# Fitting a minibinder to a glucose transporter domain

How does a small helical protein hold on to a surface where oily side chains lie among acids and histidines? Covering the oily parts shields them from water, but any polar group buried along with them loses its water too, and usually needs a new partner. That is the problem posed by this site on the glucose-specific EIICBA component of the *Corynebacterium* phosphotransferase system.

The target sequence, which may represent one domain of the protein, is: MSSKVQAPLAGAVIPMSEVKDEVFASGMVGAGVAVVPEATGTHTVVAPLDGTLQQVLPHAFIVLHESGAGVLVHVGIDTVELEGKGFEVHKAKGEAVRAGEPVVTIDAAAVSAAGYDLTCPVVAMQGTLGEVTSATQVNAGDTLYEVSA

The starting binder, 94 residues long, is: DEEEEELISEEEFIKLMKRVKKKFKELIKLFLDDDDDDDDDDDSEEVFKKFEKLFEKAFEAWLESGVKSKAEILEELKEALYELFRPFRFYFNA

Structure prediction before any mutation:
């Protein structure tokens, strides 16, 4: 059984191999794509699929779908170093979510001005990647790919 | 260009390993959500220690055999890390 993984924010879609971080780009964490938002304003990052928030941090969260599929959304590269600065968290670990519900908000202008890459890997860390979008630009809620447990 | 990556220098290897190690330390904590102060019972620390041993073995093998390409190193780490995280993937399903 496959589930649609939706874009958690608007931006350009790039292959995981093009992420400028060797760990994500090599597929070590899992398959998927990344979304590159505009470096201006703020962006609300939403849940990419229904499930339970297995983990929520200002810069990253994991949604575990009832099928067993797990998706990591990592907001920016190396943004853990900011220790939450430039982020607002809207959900807690263990909360149930539906796709499209706000999880975190990033101040993209501030984080980019601090020198951080805003690329957001959307990683199927558990499950098998199916059909992947051919779109090069998405809005939040657009399908990025399918995943099956 | 289809060509494989050039062999990396010792300096480049050390820098690559430091970046990978730092990223995985973050990800291990993210996956395990381990705030326990007891190091012996800390699941993220146990996983991180196993990860460090894999790094040490990869570095020793690199020194022994000459040099490896960046792609070869990353592929070996990918396979090892997939197996290291395998129990957590099953845990997420439970």
């Amino acid at each position: 059984m496959s589930s649609k993984v939706q874009a958690p924010l608007a931006g350009a879609v790039i292959p995981m191999s093009e992420v400028k971080d060797e760990v994500f780009a090599s597929g070590m964490v899992g398959a998927g794509v990344a979304v590159v938002p505009e470096a201006t304003g703020t962006h609300t990052v939403v849940a990419p699929l229904d499930g339970t928030l297995q983990q929520v941090l200002p810069h990253a969260f994991i949604v575990l779908h009832e099928s067993g599929a797990g998706v990591l959304v990592h907001v920016g590269i190396d943004t853990v170093e900011l220790e939450g600065k430039g982020f607002e968290v809207h959900k807690a670990k263990g909360e149930a979510v539906r796709a499209g519900e706000p999880v975190v908000t990033i101040d993209a202008a501030a984080v980019s001005a601090a020198g951080y890459d805003l690329t957001c890997p959307v990683v199927a860390m558990q499950g098998t990647l199916g059909e992947v979008t051919s779109a090069t630009q998405v809005n939040a809620g657009d399908t990025l790919y399918e995943v099956s447990a | 260009d289809e060509e494989e990556e050039e062999l990396i220098s010792e300096e480049e290897f050390i820098k690559l390993m430091k970046r990978v190690k730092k990223k995985f330390k973050e990800l291990i904590k993210l996956f395990l959500d381990d705030d326990d102060d007891d190091d012996d019972d800390d699941d993220s620390e146990e996983v991180f220690k196993k990860f460090e041993k894999l790094f040490e073995k990869a570095f020793e093998a690199w020194l022994e055999s000459g040099v490896k390409s960046k792609a070869e190193i990353l592929e070996e780490l990918k396979e090892a890390l997939y197996e290291l995280f395998r129990p957590f993937r099953f845990y997420f399903n439970a």

All structures and outcomes here come from computational prediction, with no binding measured in a lab.

The binder's first helix runs from the target's Asp21–Phe24 stretch, past His59 and His74, to a hydrophobic patch around Leu57 and Ile62. Its third helix meets the target's Glu22 and Met28, and its tail lies near the target's Met125 and Gln126. Each mutant is compared with the working design, the best one found up to that point. Substitutions always refer to the binder.

## Lys70→Ile

What happens when a branched hydrocarbon replaces this lysine? The mutant ranks about the same, and the working design stays as it is. Lys70, in the third helix, forms a salt bridge with the target's Glu22, while isoleucine makes no lasting contact. Binder residues Leu74 and Leu77 also lose their packing. This starting design seems to depend little on those interactions.

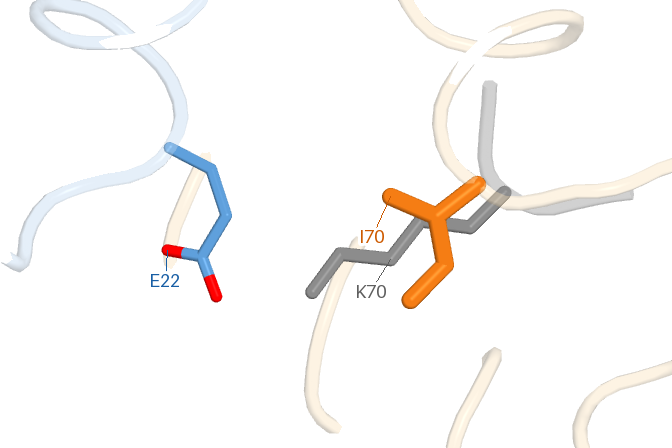
Lys70→Ile beside the target's Glu22, with the old side chain in gray, the new one in orange and target residues in blue. Dashes in these pictures mark polar contacts in a single prediction; the text follows the consensus of the predictions, so the two can differ.

## Leu30→Asn/Phe92→Tyr

How does the binder take to a pair of more polar side chains? It ranks far lower, and the model cannot place it reliably on the target. In the working design, Leu30 of the first helix nestles against the target's Gln55, Leu57, Ala60 and Ile62, and Phe92 in the tail rests on Gln54, Met125 and Gln126. Burying an asparagine amide in a mostly oily patch is plausibly costly, though the tyrosine may share the blame.

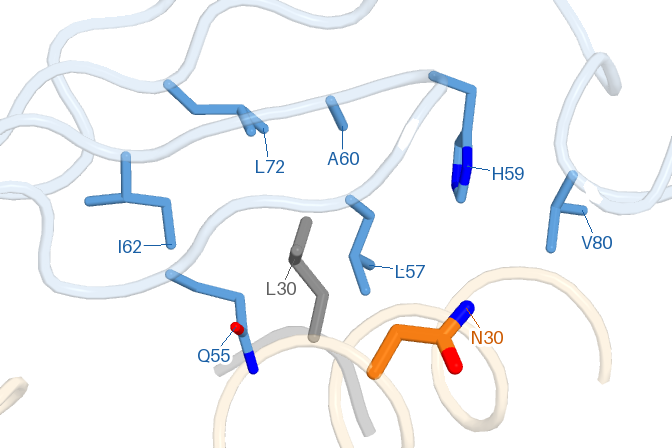
Leu30→Asn with nearby target residues, including Gln55, Leu57, Ala60 and Ile62.

## Asp33→Gly/Phe92→Lys

And if glycine and lysine go into these loop positions? Predicted binding is essentially unchanged, and neither is kept. Asp33 gives up its salt bridge to the target's Lys93, and Lys92 only grazes the target's Gln126 where the phenyl ring had packed. Both original side chains look dispensable here, unless the effects cancel.

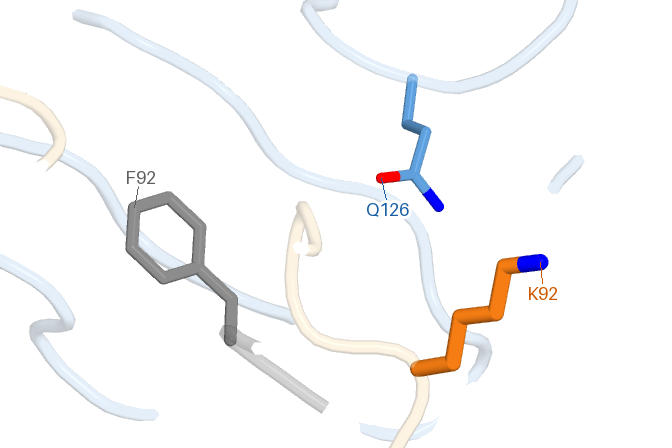
Phe92→Lys near the target's Gln126, with the old binder superimposed on the new pose.

## Asp1→Ser

Does the very first residue matter? With serine there, the binder is predicted to bind more tightly, and this mutant becomes the working design. Neither side chain has a stable contact with the target, so the interface does not explain the gain. Trimming negative charge from a very acidic N-terminus is one possible reason.

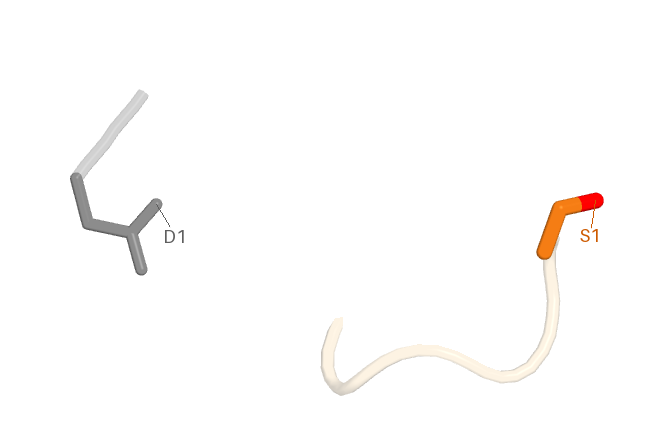
Asp1→Ser, with the old binder superimposed on the new pose and no target residue near enough to draw.

## Leu30→Phe

What does an aromatic ring do at position 30? It is predicted to weaken binding, so leucine stays. Phenylalanine preserves the backbone hydrogen bond to the target's Gln55 and the packing on Leu57, Ala60, Ile62 and Leu72, and even reaches Phe61. Touching more of the target need not mean fitting it better, and the rigid ring may be too bulky for this patch.

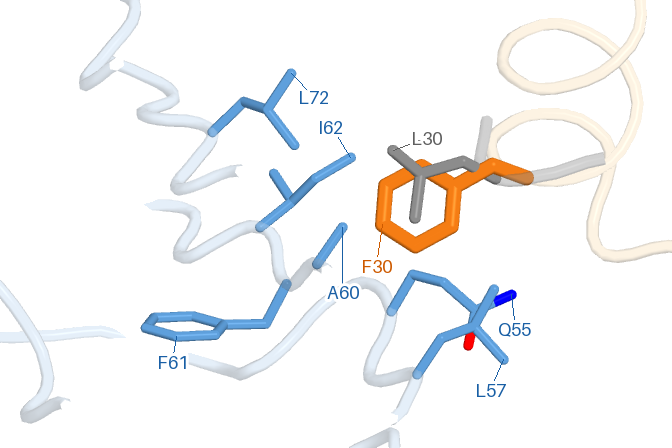
Leu30→Phe among the target's Gln55, Leu57, Ala60, Phe61, Ile62 and Leu72.

## Val20→Ile

Does one extra carbon register? The ranking hardly moves, and valine is retained. Either residue at this first-helix position packs against the target's Val23, and the longer one finds no new partner.

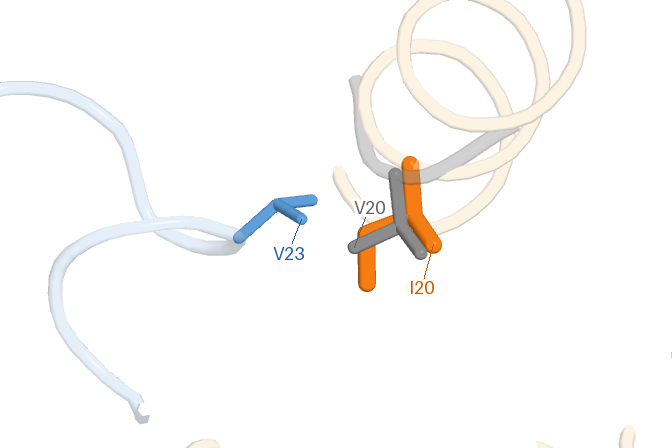
Val20→Ile next to the target's Val23.

## Glu2→Leu/Lys23→Thr

What follows from removing an acid and a base together? The mutant ranks higher, and both substitutions join the working design. Position 2 stays clear of the target. Lys23, in the first helix, had formed salt bridges with the target's Asp21 and Asp78 and packed on Val23 and Phe24. The shorter threonine hydrogen-bonds to Asp21 and packs on Asp21 and Val23, while the binder's Lys22 picks up Asp78.

The acids therefore still have partners, perhaps in a better arrangement. Position 2 also sheds more N-terminal charge, so the credit cannot be assigned to either substitution.

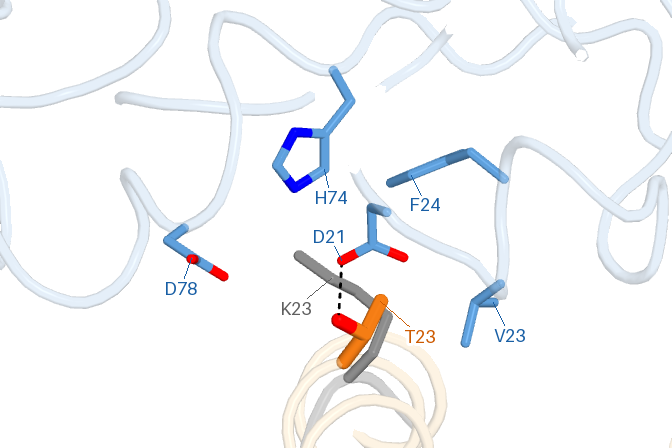
Lys23→Thr with the target's Asp21, Val23, Phe24, His74 and Asp78.

## Lys70→His

Can histidine stand in for lysine? This mutant ranks lower and is set aside. Shorter and mostly uncharged at neutral pH, histidine loses the salt bridge and packing with the target's Glu22. Contacts elsewhere both come and go, with the binder's Phe24 leaving the target's Val23. Since isoleucine lost the same bridge harmlessly, its value may depend on the rest of the design.

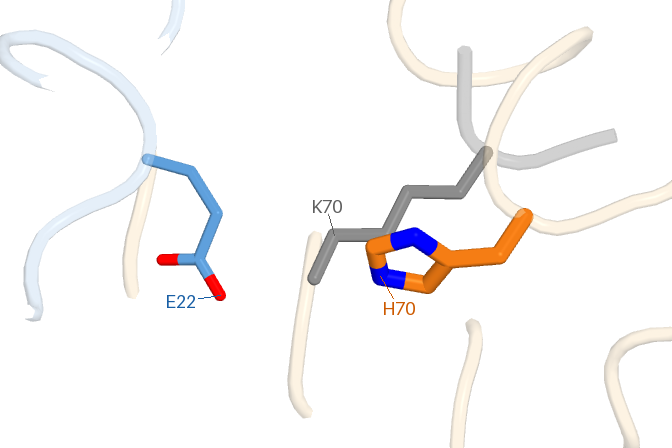
Lys70→His beside the target's Glu22.

## Leu77→Met/Lys78→Arg

What about conservative swaps at neighboring positions in the third helix? Together they are predicted to strengthen binding, and both are carried forward. Leu77 and Lys78 had each packed on the target's Met28. Arg78 continues to do so and Met77 only brushes it, while the binder's Leu81 now joins in. Farther away, the binder's Arg19 settles against the target's Asp21. The helix may sit better around the flexible methionine, but the substitutions' separate effects are unknown.

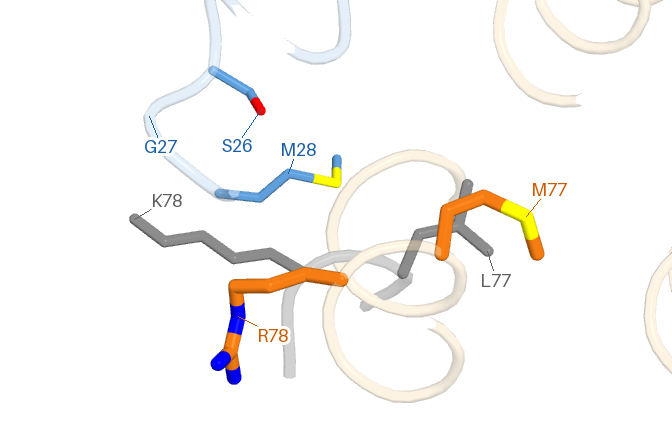
Leu77→Met/Lys78→Arg near the target's Ser26, Gly27 and Met28.

## Leu30→Phe in the updated design

How does phenylalanine fare now that the binder has changed? The mutant ranks far lower, and Leu30 remains. The ring again adds the target's Phe61 to leucine's contacts, but across the interface the binder's Tyr82 loses its hydrogen bond to the backbone of the target's Met28. An oversized side chain at one spot may disturb the seating of the whole binder.

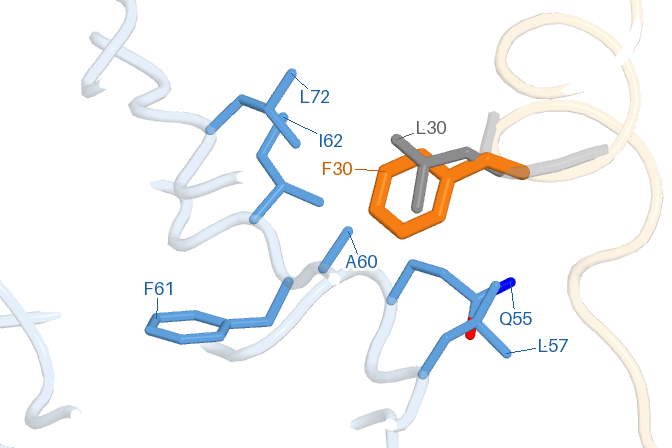
Leu30→Phe with the target's Gln55, Leu57, Ala60, Phe61, Ile62 and Leu72.

## Glu26→Ser/Phe92→Leu

What is the effect of shrinking both of these residues? The binder is predicted to bind more weakly, and the pair is dropped. Glu26, in the first helix, hydrogen-bonds to the target's His59 and His74 and packs on His74 and Val80. Serine keeps the hydrogen bonds but not the packing on His74, and the binder's Tyr82 again lets go of Met28.

By now Phe92 has no persistent contact, and leucine only skims the target's Gln54 and Leu64. Glutamate's length and charge may suit the histidines better, although this mutant does not isolate that effect.

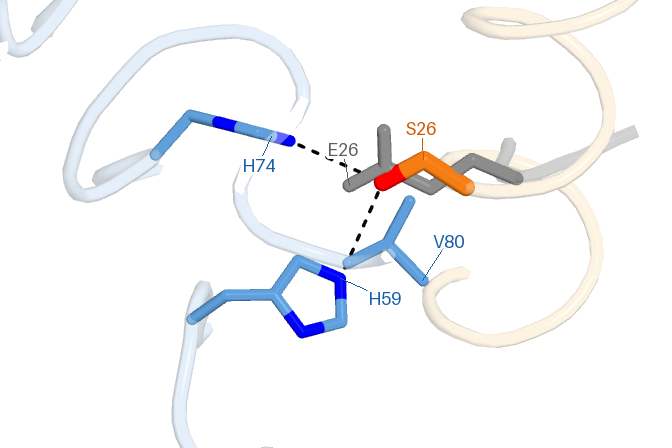
Glu26→Ser facing the target's His59, His74 and Val80.

## Leu16→Val

How much does one carbon fewer matter here? The mutant ranks far lower, so leucine is kept. Leu16, in the first helix, packs against the target's Glu22, which valine can scarcely reach. Salt bridges appear from the binder's Arg19 to Glu22 and from its Asp33 to Lys93, but Tyr82 loses its hydrogen bond. Shorter reach and valine's poorer helix-forming tendency could both contribute.

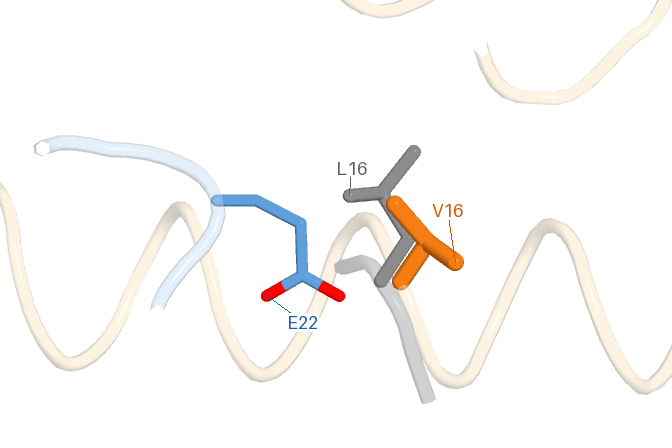
Leu16→Val next to the target's Glu22.

## Lys70→Leu

Is leucine an option at position 70? It is predicted to weaken binding greatly and is not adopted. Contact between this position and the target's Glu22 disappears, and the binder shifts. Its Arg19 pairs with Glu22 and abandons the target's Asp21 and Asp78. In this more developed design, lysine may satisfy Glu22 and leave the arginine free for the other acids, a role that need not have mattered when isoleucine was tried.

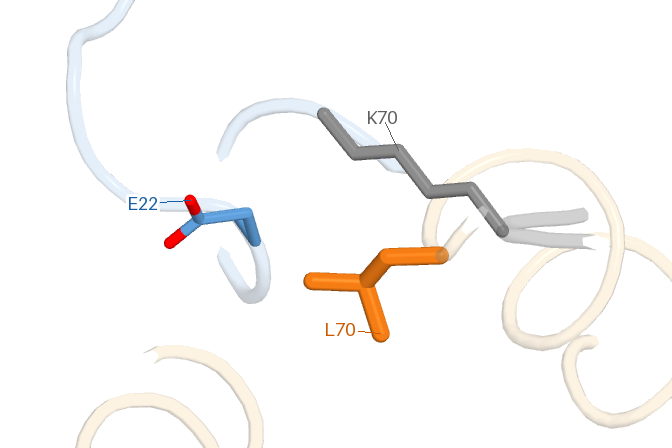
Lys70→Leu beside the target's Glu22.

## Glu26→Leu/Tyr91→Ser

What if an acid turns oily while a tail aromatic turns small? The ranking falls steeply, and no trustworthy pose emerges. Tyr91 had only light contact with the target's Met125, whereas Glu26 was hydrogen-bonded to His59 and His74. Leucine cannot make such bonds, which makes it the likelier cause, though the serine is not cleared.

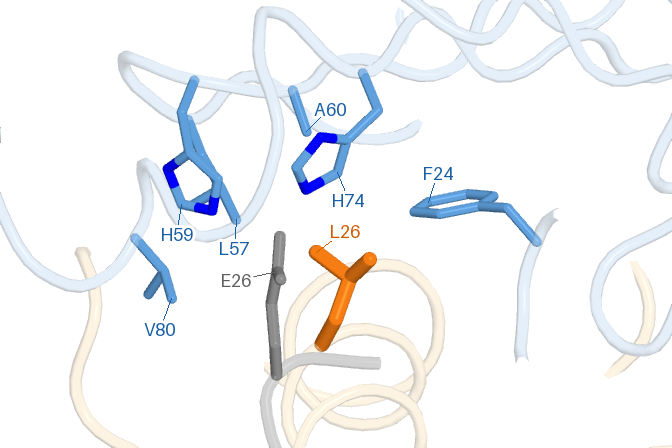
Glu26→Leu with surrounding target residues, including His59, His74 and Val80.

## Glu26→Arg/Phe92→Tyr

How does a charge reversal fare alongside a new hydroxyl in the tail? The mutant is predicted to bind much more weakly, and the working design stands. Arg26 leaves the target's histidines for salt bridges with Asp78 and Glu81, while Tyr92 makes only glancing contact with Gln54. The binder shifts, and its Arg19 trades Asp21 and Asp78 for Glu22. Arg26 may be competing for acids that already have partners, though the tyrosine's share is unknown.

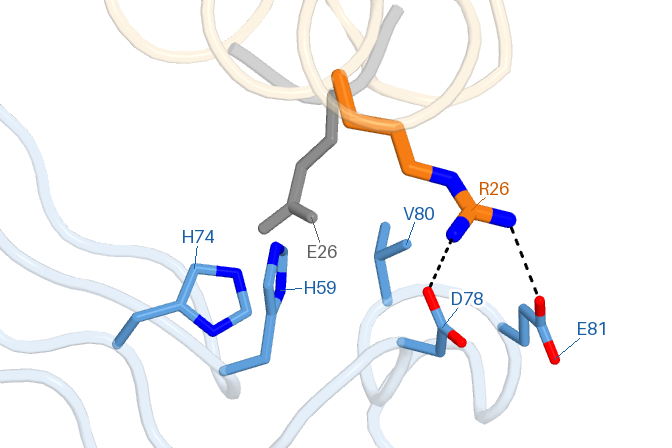
Glu26→Arg among the target's His59, His74, Asp78, Val80 and Glu81.

## Lys22→Glu/Leu81→Ile

What comes of flipping a charge in the first helix and swapping isomers in the third? This combination ranks far lower and is discarded. Lys22 had formed salt bridges with the target's Asp78 and Glu81, which would be expected to repel a glutamate, and Glu22 of the mutant binder holds no contact. Ile81 loses leucine's packing on the target's Met28, and the Tyr82 hydrogen bond goes too. Either substitution could account for the drop.

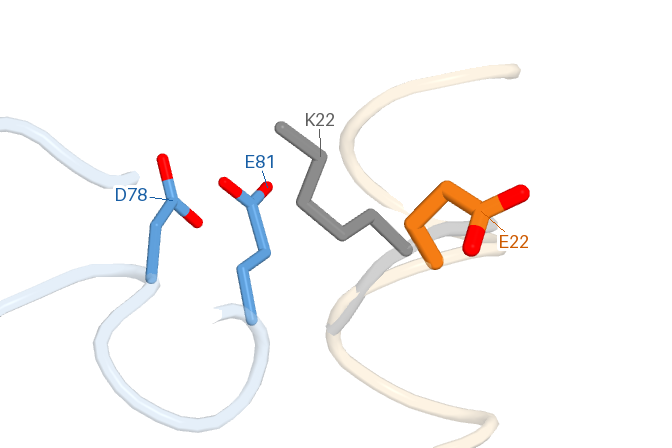
Lys22→Glu opposite the target's Asp78 and Glu81.

## Val20→Ile in the updated design

What does isoleucine do in the present background? This time the mutant ranks higher and becomes the working design. Position 20 still packs only on the target's Val23, and the gains lie elsewhere. The binder's Phe31 reaches Leu72, its Phe90 forms a backbone hydrogen bond to Gln126, and its Tyr91 hydrogen-bonds to Gln54. A subtle adjustment in seating could explain why a once-neutral substitution now helps.

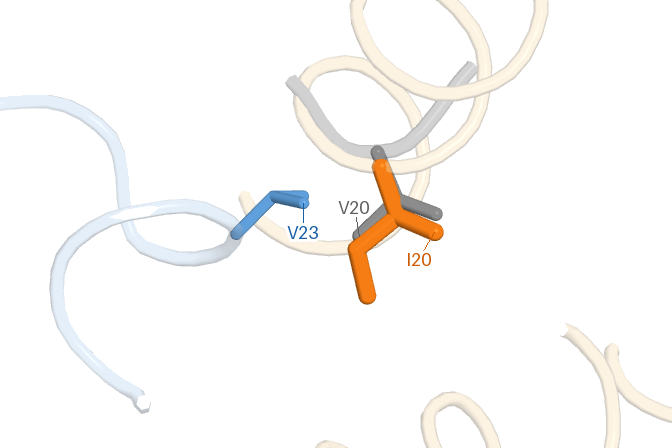
Val20→Ile against the target's Val23.

## The resulting design

That mutant is the best overall. It carries Asp1→Ser/Glu2→Leu/Val20→Ile/Lys23→Thr/Leu77→Met/Lys78→Arg, ranks far above the starting binder and has a confidently predicted interface.

Its sequence is: SLEEEELISEEEFIKLMKRIKKTFKELIKLFLDDDDDDDDDDDSEEVFKKFEKLFEKAFEAWLESGVKSKAEILEEMREALYELFRPFRFYFNA

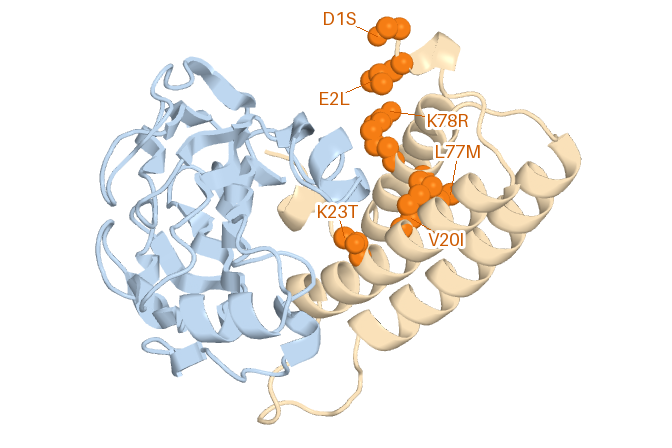
The final complex, with the target in pale blue, the binder in pale orange and side chains that differ from the start as orange spheres.

## What this target wants from a binder

The predictions favor a first helix with well-sized hydrophobic side chains: leucine at 16 against the target's Glu22, isoleucine at 20 on Val23, and leucine at 30 on the patch around Leu57, with the binder's Phe24 and Phe31 packing alongside. Between these, they favor polar groups matched to the target: glutamate at 26 for His59 and His74, Arg19 and Lys22 for the cluster of Asp21, Asp78 and Glu81, and threonine at 23 for Asp21. The evidence for positions 22, 23 and 26 comes only from paired substitutions.

On the third helix, the favored arrangement surrounds the target's Met28 with Arg78, Leu81 and a hydrogen bond from Tyr82. Lysine is preferred at 70, even though it shows no steady contact in the final model. The tail holds the target's Gln126 through backbone hydrogen bonds, and a less acidic N-terminus appears helpful.

The predictions argue against a ring at 30, valine at 16, and histidine or leucine at 70. More tentatively, they disfavor a polar residue at 30, an acid at 22 and replacing the glutamate at 26. Extra contacts alone are a poor guide, and a substitution that makes no difference in one design can be worth revisiting in another.